The target is a DUF2007 domain-containing protein from the Terrabacteria group.

Here is its sequence: MPASDPAAGCVAALRATGAEVRETGAFSTEPLGGQGIGLCVAGQEVRVYLYPTPADREAVAARIDPTDPSSLGTSIVEWAGNPKFWQADRIIVLYLGSDPAVESGISSILGPPFARGQGRDPGPNRHSC

And here is the starting minibinder: MLRFLRVEADIEYLMVYVEVEIGRRTVVIEGPEENAKGLEGRIYVFARKLGITDPKDYEQFKKRLKEILEEYWKAMKKAAEEQ

Modelled complex:
């Protein structure tokens, strides 16, 4: 068994901050690929992308424009919300919502997001879970 | 003539995909809104980002995108009725 599972580690670290964390299942990882692990963090949707290696994660992260993450190499994504991306080890974490406690919680574990931008207004409760 | 490599609605994951042959670029729309305000303006922005500048190509792109969004929402409504 691998000595570390960074997605599980992220969940454990979020719980250690006092946040309620529930795993909500898979989501579509296109166009970023990887294994999609959905989370509900303090009632807000958070997405974890898990890659086979840190190098795979680095390659994906390099496609994400740090100031306009609607631009992902040859793909253009209209996100339903304001994307914020974090990365570490073999994972990329995406939060589209606007709850500052969720953003701060993730940042306390992973450091500041490496990319952030604006997307489409998702309407009320889109990211609630 | 604008050629499309992928035009797909996925209601399981709430996505719409349109990929054009020129540059093999893809637009992905997460959680499309029914009857979205400003749709025409957003379609224009997508077309510009894809490098679509010919007016006839723009009209083809707009038509196809609107069609797949309509198919998406028709499928969403049908799924909701079956719950």
């Amino acid at each position: 068994m691998p000595a570390s599972d960074p997605a599980a580690g992220c969940v454990a670290a979020l719980r250690a901050t006092g946040a309620e964390v529930r795993e909500t299942g898979a989501f579509s990882t296109e166009p970023l690929g990887g294994q999609g692990i959905g989370l509900c963090v303090a009632g807000q949707e958070v997405r974890v992308y898990l890659y086979p290696t840190p190098a795979d994660r680095e390659a994906v992260a390099a496609r994400i424009d740090p100031t306009d993450p609607s631009s992902l190499g040859t793909s253009i994504v209209e996100w339903a919300g304001n994307p914020k991306f974090w990365q570490a080890d073999r994972i990329i974490v995406l939060y589209l919502g606007s709850d500052p406690a969720v953003e701060s919680g993730i940042s306390s574990i992973l450091g500041p997001p490496f990319a952030r931008g604006q997307g489409r207004d998702p309407g009320p409760n889109r990211h609630s879970c | 003539m604008l050629r499309f490599l992928r035009v797909e609605a996925d209601i399981e994951y709430l996505m719409v995909y349109v990929e054009v042959e020129i540059g093999r670029r893809t637009v992905v729309i997460e959680g499309p809104e029914e009857n979205a305000k400003g749709l025409e303006g957003r379609i224009y922005v997508f077309a510009r980002k894809l490098g679509i500048t010919d007016p006839k190509d723009y009209e083809q792109f707009k038509k196809r995108l609107k069609e797949i969004l309509e198919e998406y929402w028709k499928a969403m409504k049908k799924a909701a009725e079956e719950q």

Every structure and binding outcome I describe is a computed prediction, not a laboratory measurement.

We begin with F46R, in the binder's first helix. Predicted affinity for the target after this mutation: greatly reduced. F46 rests against target E78, so an arginine might seem to offer a salt bridge, yet the model can no longer place the binder reliably. Perhaps the flat ring matters more here than a complementary charge. The starting design remains our template, the best so far.

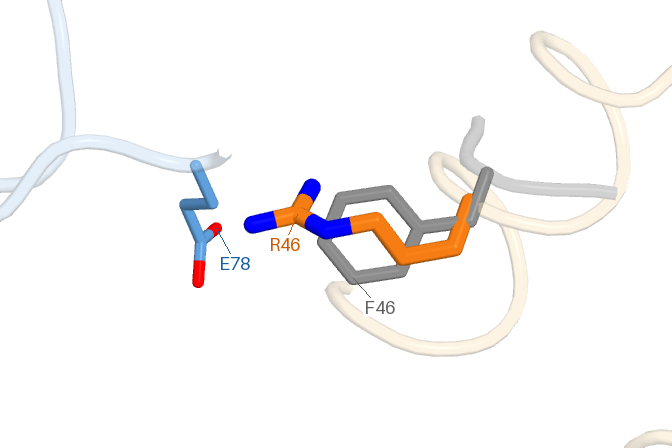
F46R is overlaid on the template's pose beside target E78, with the old side chain gray, the new one orange and the target blue. Each close-up shows one of several predicted models, with close polar atoms joined by dashes; the text counts only contacts that most of the models share.

Next is I29Y, in the binder's third strand. According to the prediction, it makes the binder far worse at holding the target. I29 only grazes target E78, and with tyrosine no convincing complex forms. The larger ring may not fit, though so slight a contact cannot tell us.

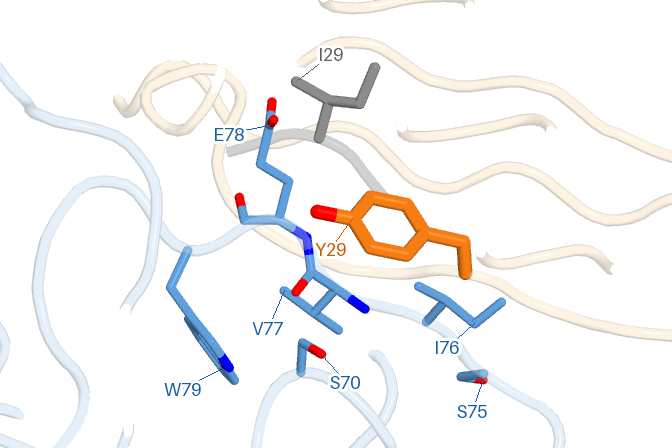
I29Y is overlaid on the template's pose near target S70 and S75 through W79.

Now E30F. My guess from the prediction is that it weakens binding severely. Binder E30 forms a salt bridge with target R47, lies against target A80, and uses its backbone to hydrogen-bond with target E78 and R120. With phenylalanine the binder's position becomes uncertain, plausibly because that arginine loses its acidic partner.

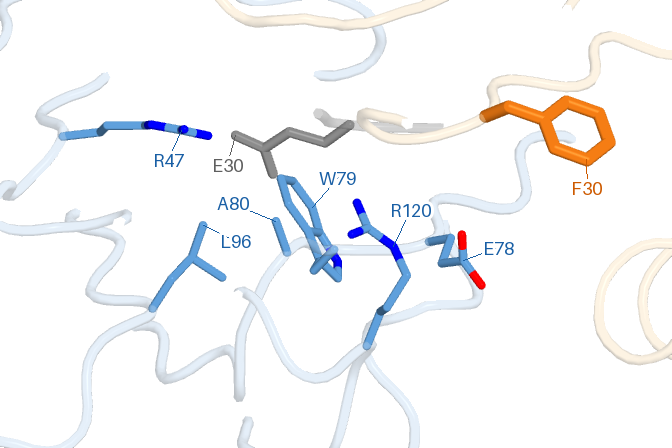
E30F is overlaid on the template's pose among target R47, E78, A80 and R120.

E21D shortens an acid in a binder loop. Computed affinity after this mutation: improved. Neither side chain keeps in contact with the target. Elsewhere, binder I29 now settles against target E78, so the benefit may be indirect. E21D joins the template.

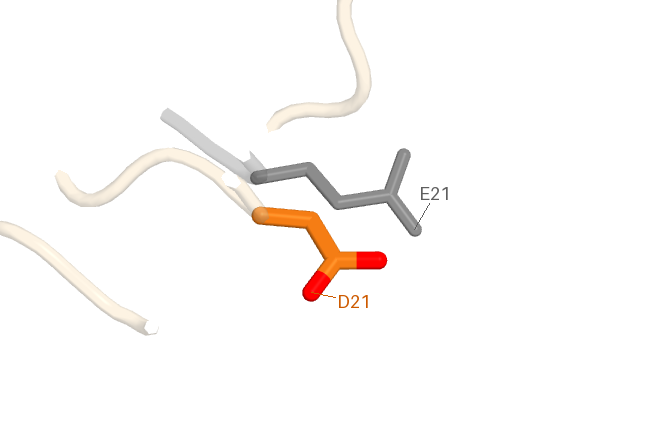
E21D is shown with no target residue close enough to draw.

R24S, in the third strand, is predicted to make the binder worse at holding the target. Arginine and serine both just brush target T74, and binder R25 actually gains packing against it. The contacts do not explain the loss, and we keep R24.

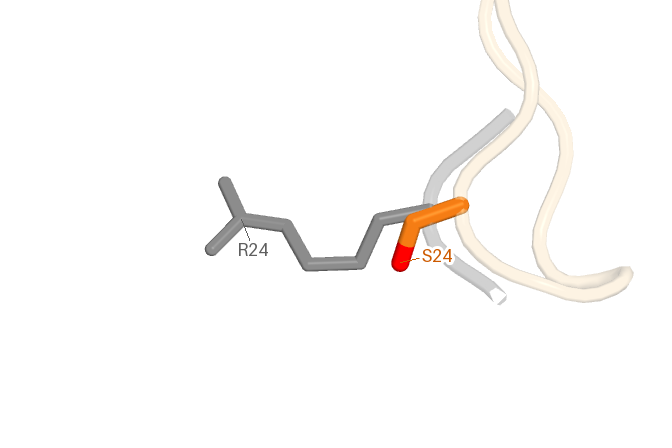
R24S appears alone, with no target residue within drawing range.

What about Y13F+V28Y+E30Y? Going by the prediction, I expect much weaker binding. In the template, binder Y13 leans on target F27 and S28. Binder V28 pairs backbone to backbone with target I76 and E78 while touching V77, and binder E30 continues that pairing and holds target R47. The variant has no dependable placement. I suspect that two large rings crowd the paired strand, on top of the lost charge, but I cannot separate the mutations.

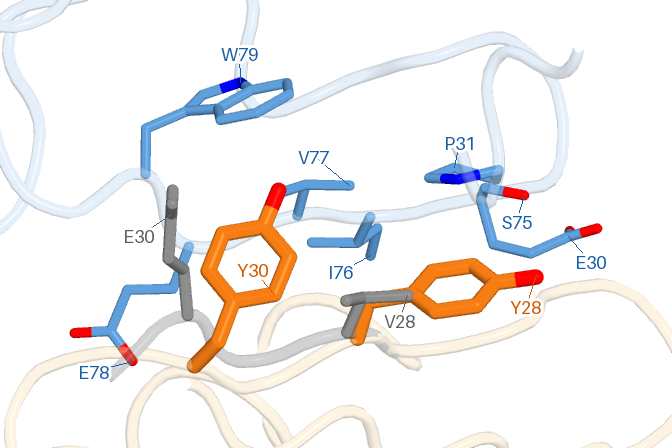
E30Y and V28Y are shown with target E30, P31 and S75 through W79.

The next design is G31P+E33N+K49G. Modelled affinity afterwards: sharply reduced, with no settled complex to inspect. Beforehand, binder G31 hydrogen-bonds through its backbone to target R120, which binder E33 only skims. Binder K49 makes a salt bridge to target D68, a hydrogen bond to S70 and a packing contact with I76. Proline could distort the loop, while glycine removes the lysine's side chain and could loosen the helix. Any of the three might contribute.

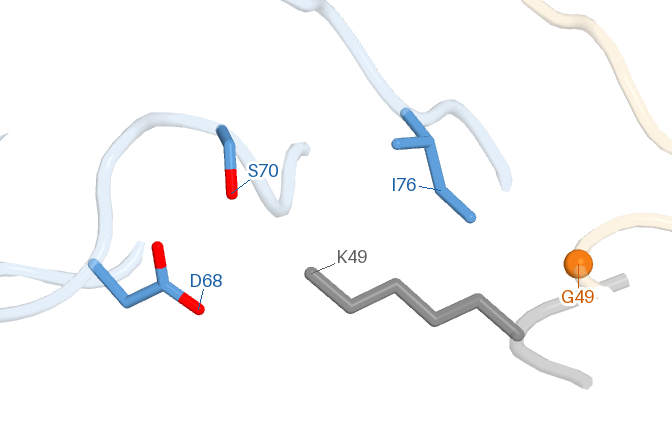
K49G is shown with target D68, S70 and I76.

On to L14Y, in the second strand. The prediction has this binder holding the target less well. Leucine and tyrosine each make only glancing contact with target R126, so the interface offers no clear reason.

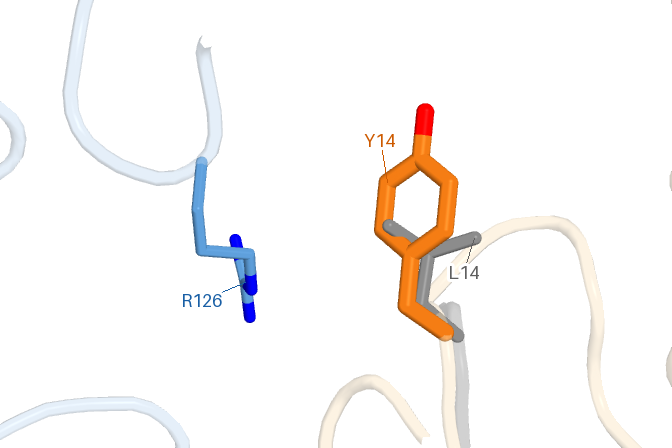
L14Y is shown beside target R126.

Then comes P32A+E33R+K49E. My guess, on the computed evidence, is that it weakens binding a great deal. Binder P32 and E33 sit at the fringe of target R120, with E33 also near target R126. The variant cannot be placed with confidence, but repulsion is a reasonable suspicion: the new arginine would approach those arginines, and the new glutamate would face target D68, the lysine's former partner. The template stays as it is.

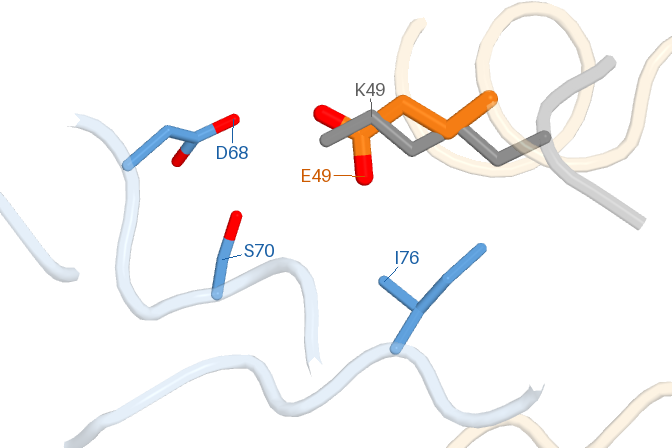
K49E is shown with target D68, S70 and I76.

Now take V7T+I22R+E30D. Predicted affinity after these mutations: greatly improved. Binder positions 7 and 22 have no lasting target contact before or after. Binder D30 keeps the salt bridge to target R47, the backbone bonds to E78 and R120, and the packing against W79. Where glutamate simply touches target A80, aspartate hydrogen-bonds to its backbone.

Contacts shift farther away too. Binder E12 gains hydrogen bonds to target S28, and binder Y13 trades target F27 for target E30, which loses its contacts with binder R6 and Y17. The shorter acid may fit its site more closely, but no design tests it alone. All three mutations enter the template.

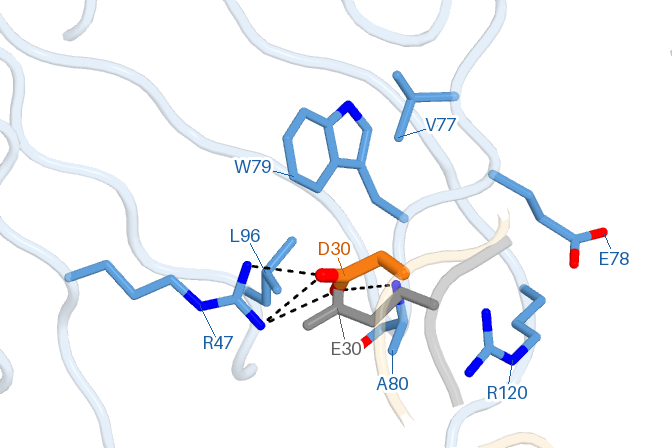
E30D is shown among target R47, E78, W79, A80 and R120.

According to the prediction, the loop mutation K37R leaves the binder about as good at holding the target. The lysine forms a salt bridge with target D121, whereas the arginine hardly reaches it. That suggests this bridge contributes little. We keep K37.

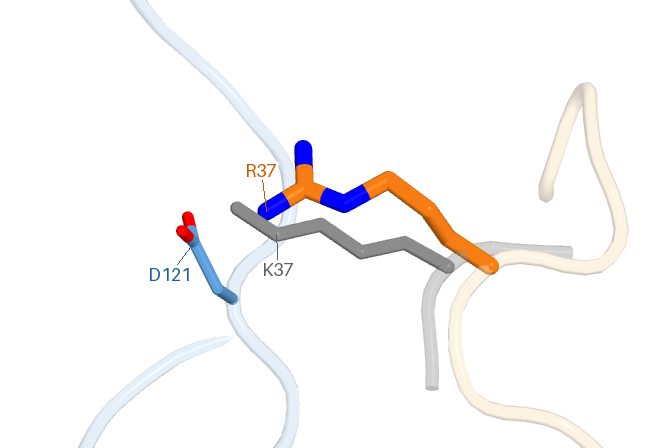
K37R is shown beside target D121.

For I11P, my reading of the prediction is that binding strengthens. Neither residue at this binder loop position steadily touches the target, although the backbone hydrogen bond from binder G31 to target R120, familiar from earlier designs, is picked up again. Proline may stiffen the loop in a useful shape, but the contacts do not establish that. I11P is carried forward.

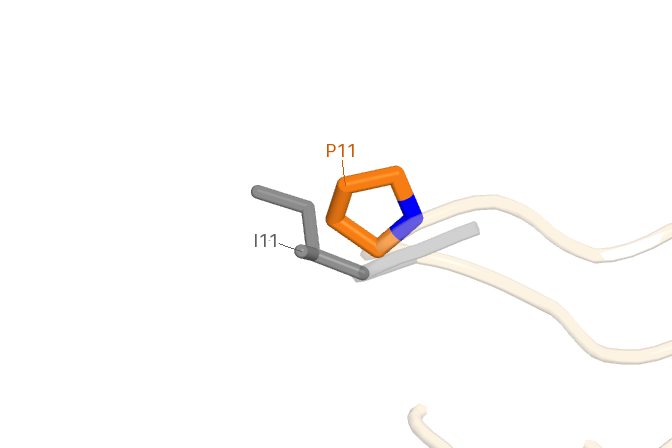
I11P is shown with no target residue near enough to include.

Here is Y13F on its own. Expected affinity after the mutation: essentially unchanged. Either ring lies against target S28 and E30, so the hydroxyl seems dispensable. This also hints that Y13F is not the culprit in the earlier triple, though the template has since changed. Binder Y13 stays.

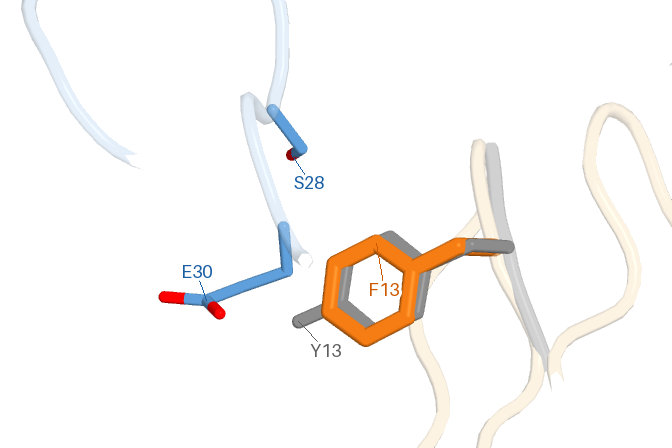
Y13F is shown with target S28 and E30.

Back in the third strand, V27K is predicted to leave the binder far less able to hold the target. The valine scarcely meets target I76, yet with lysine the model finds no trustworthy arrangement. Valine favors strands, and this one sits between binder T26 and V28, which both pair with the target's backbone. A flexible, charged replacement may unsettle that stretch.

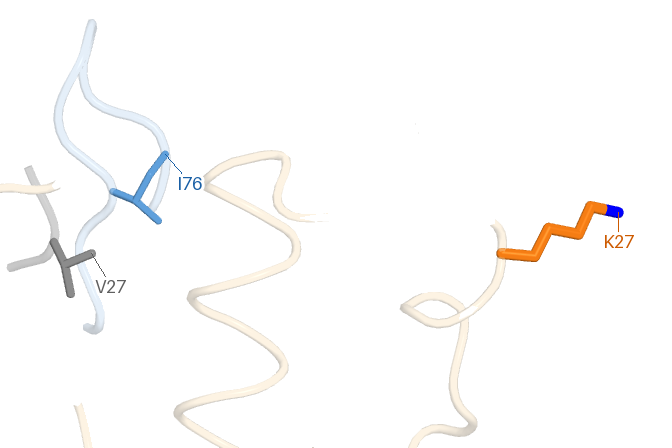
V27K is overlaid on the template's pose beside target I76.

With E12A, my guess from the prediction is that binding stays about the same. Binder E12 nestles against target F27 and S28 and hydrogen-bonds to the serine's side chain and backbone. Alanine retains only a faint contact with that serine, while binder M15 gains packing against target P31. Either this compensates or the lost bonds are worth little. The template keeps E12.

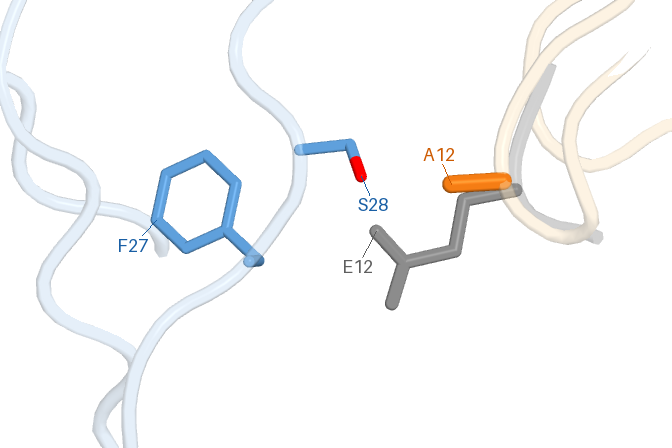
E12A is shown with target F27 and S28.

Consider G31K+R42Y+F46Y. Computed affinity after these mutations: reduced. Binder K31 keeps glycine's backbone bond to target R120 and adds a salt bridge to target E45 and contacts with R126, but it brings a positive charge close to target R47. At binder position 42, tyrosine still lies against target E78 and R120. It gives up the salt bridge to the first, relieves the like-charge pairing with the second, and hydrogen-bonds to the backbone of target D121. Binder Y46 adds a hydrogen bond to target E78 but loses phenylalanine's contact with I76.

Elsewhere, binder E33 gains a salt bridge to target R120, and binder E12 lets go of target F27 and S28. The new contacts apparently do not repay the costs, and I cannot assign that to one mutation.

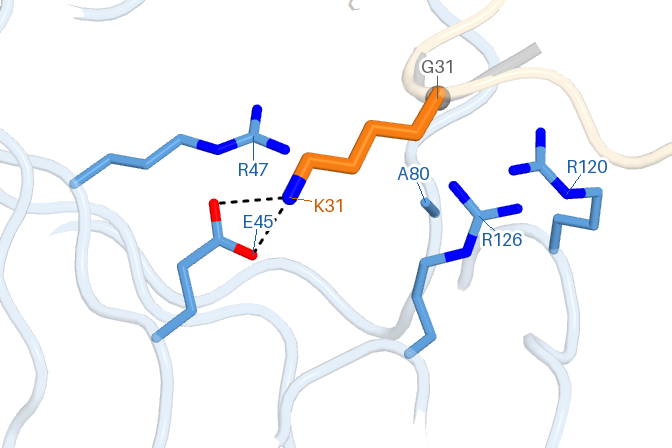
G31K is shown among target E45, R47, A80, R120 and R126.

The best design overall therefore carries V7T+I11P+E21D+I22R+E30D. It has a confidently modelled interface and is predicted to bind far better than the starting design.

Its sequence is: MLRFLRTEADPEYLMVYVEVDRGRRTVVIDGPEENAKGLEGRIYVFARKLGITDPKDYEQFKKRLKEILEEYWKAMKKAAEEQ

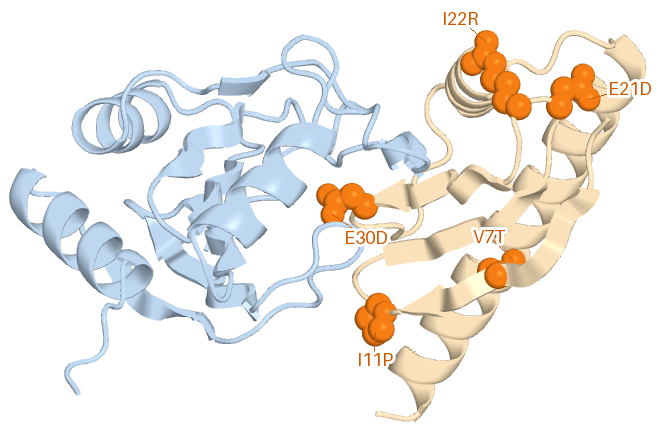
The whole final complex shows the target in pale blue and the binder in pale orange, with side chains that differ from the start as orange spheres.

So what does this target want? The predictions favor a binder strand, through T26, V28 and D30, that pairs with the backbone of target T74, I76 and E78. They favor keeping valine and isoleucine at binder positions 27 to 29, and an acid at position 30 facing target R47, with aspartate in the best combination. Beside that strand, the best design retains binder G31 at target R120, binder R42 at target E78, the ring of binder F46 across target I76 and E78, and the positive charge of binder K49 at target D68. Of those four, only F46 is tested alone.

The predictions tolerate alanine at binder position 12, phenylalanine at 13 and arginine at 37, and they reward P11 and D21 in loops away from direct contact. They disfavor aromatic rings at binder positions 29 and 30, lysine at 27 and arginine at 46, and less severely tyrosine at 14 and serine at 24. Above all, they favor leaving the paired strand compact and its acid in place.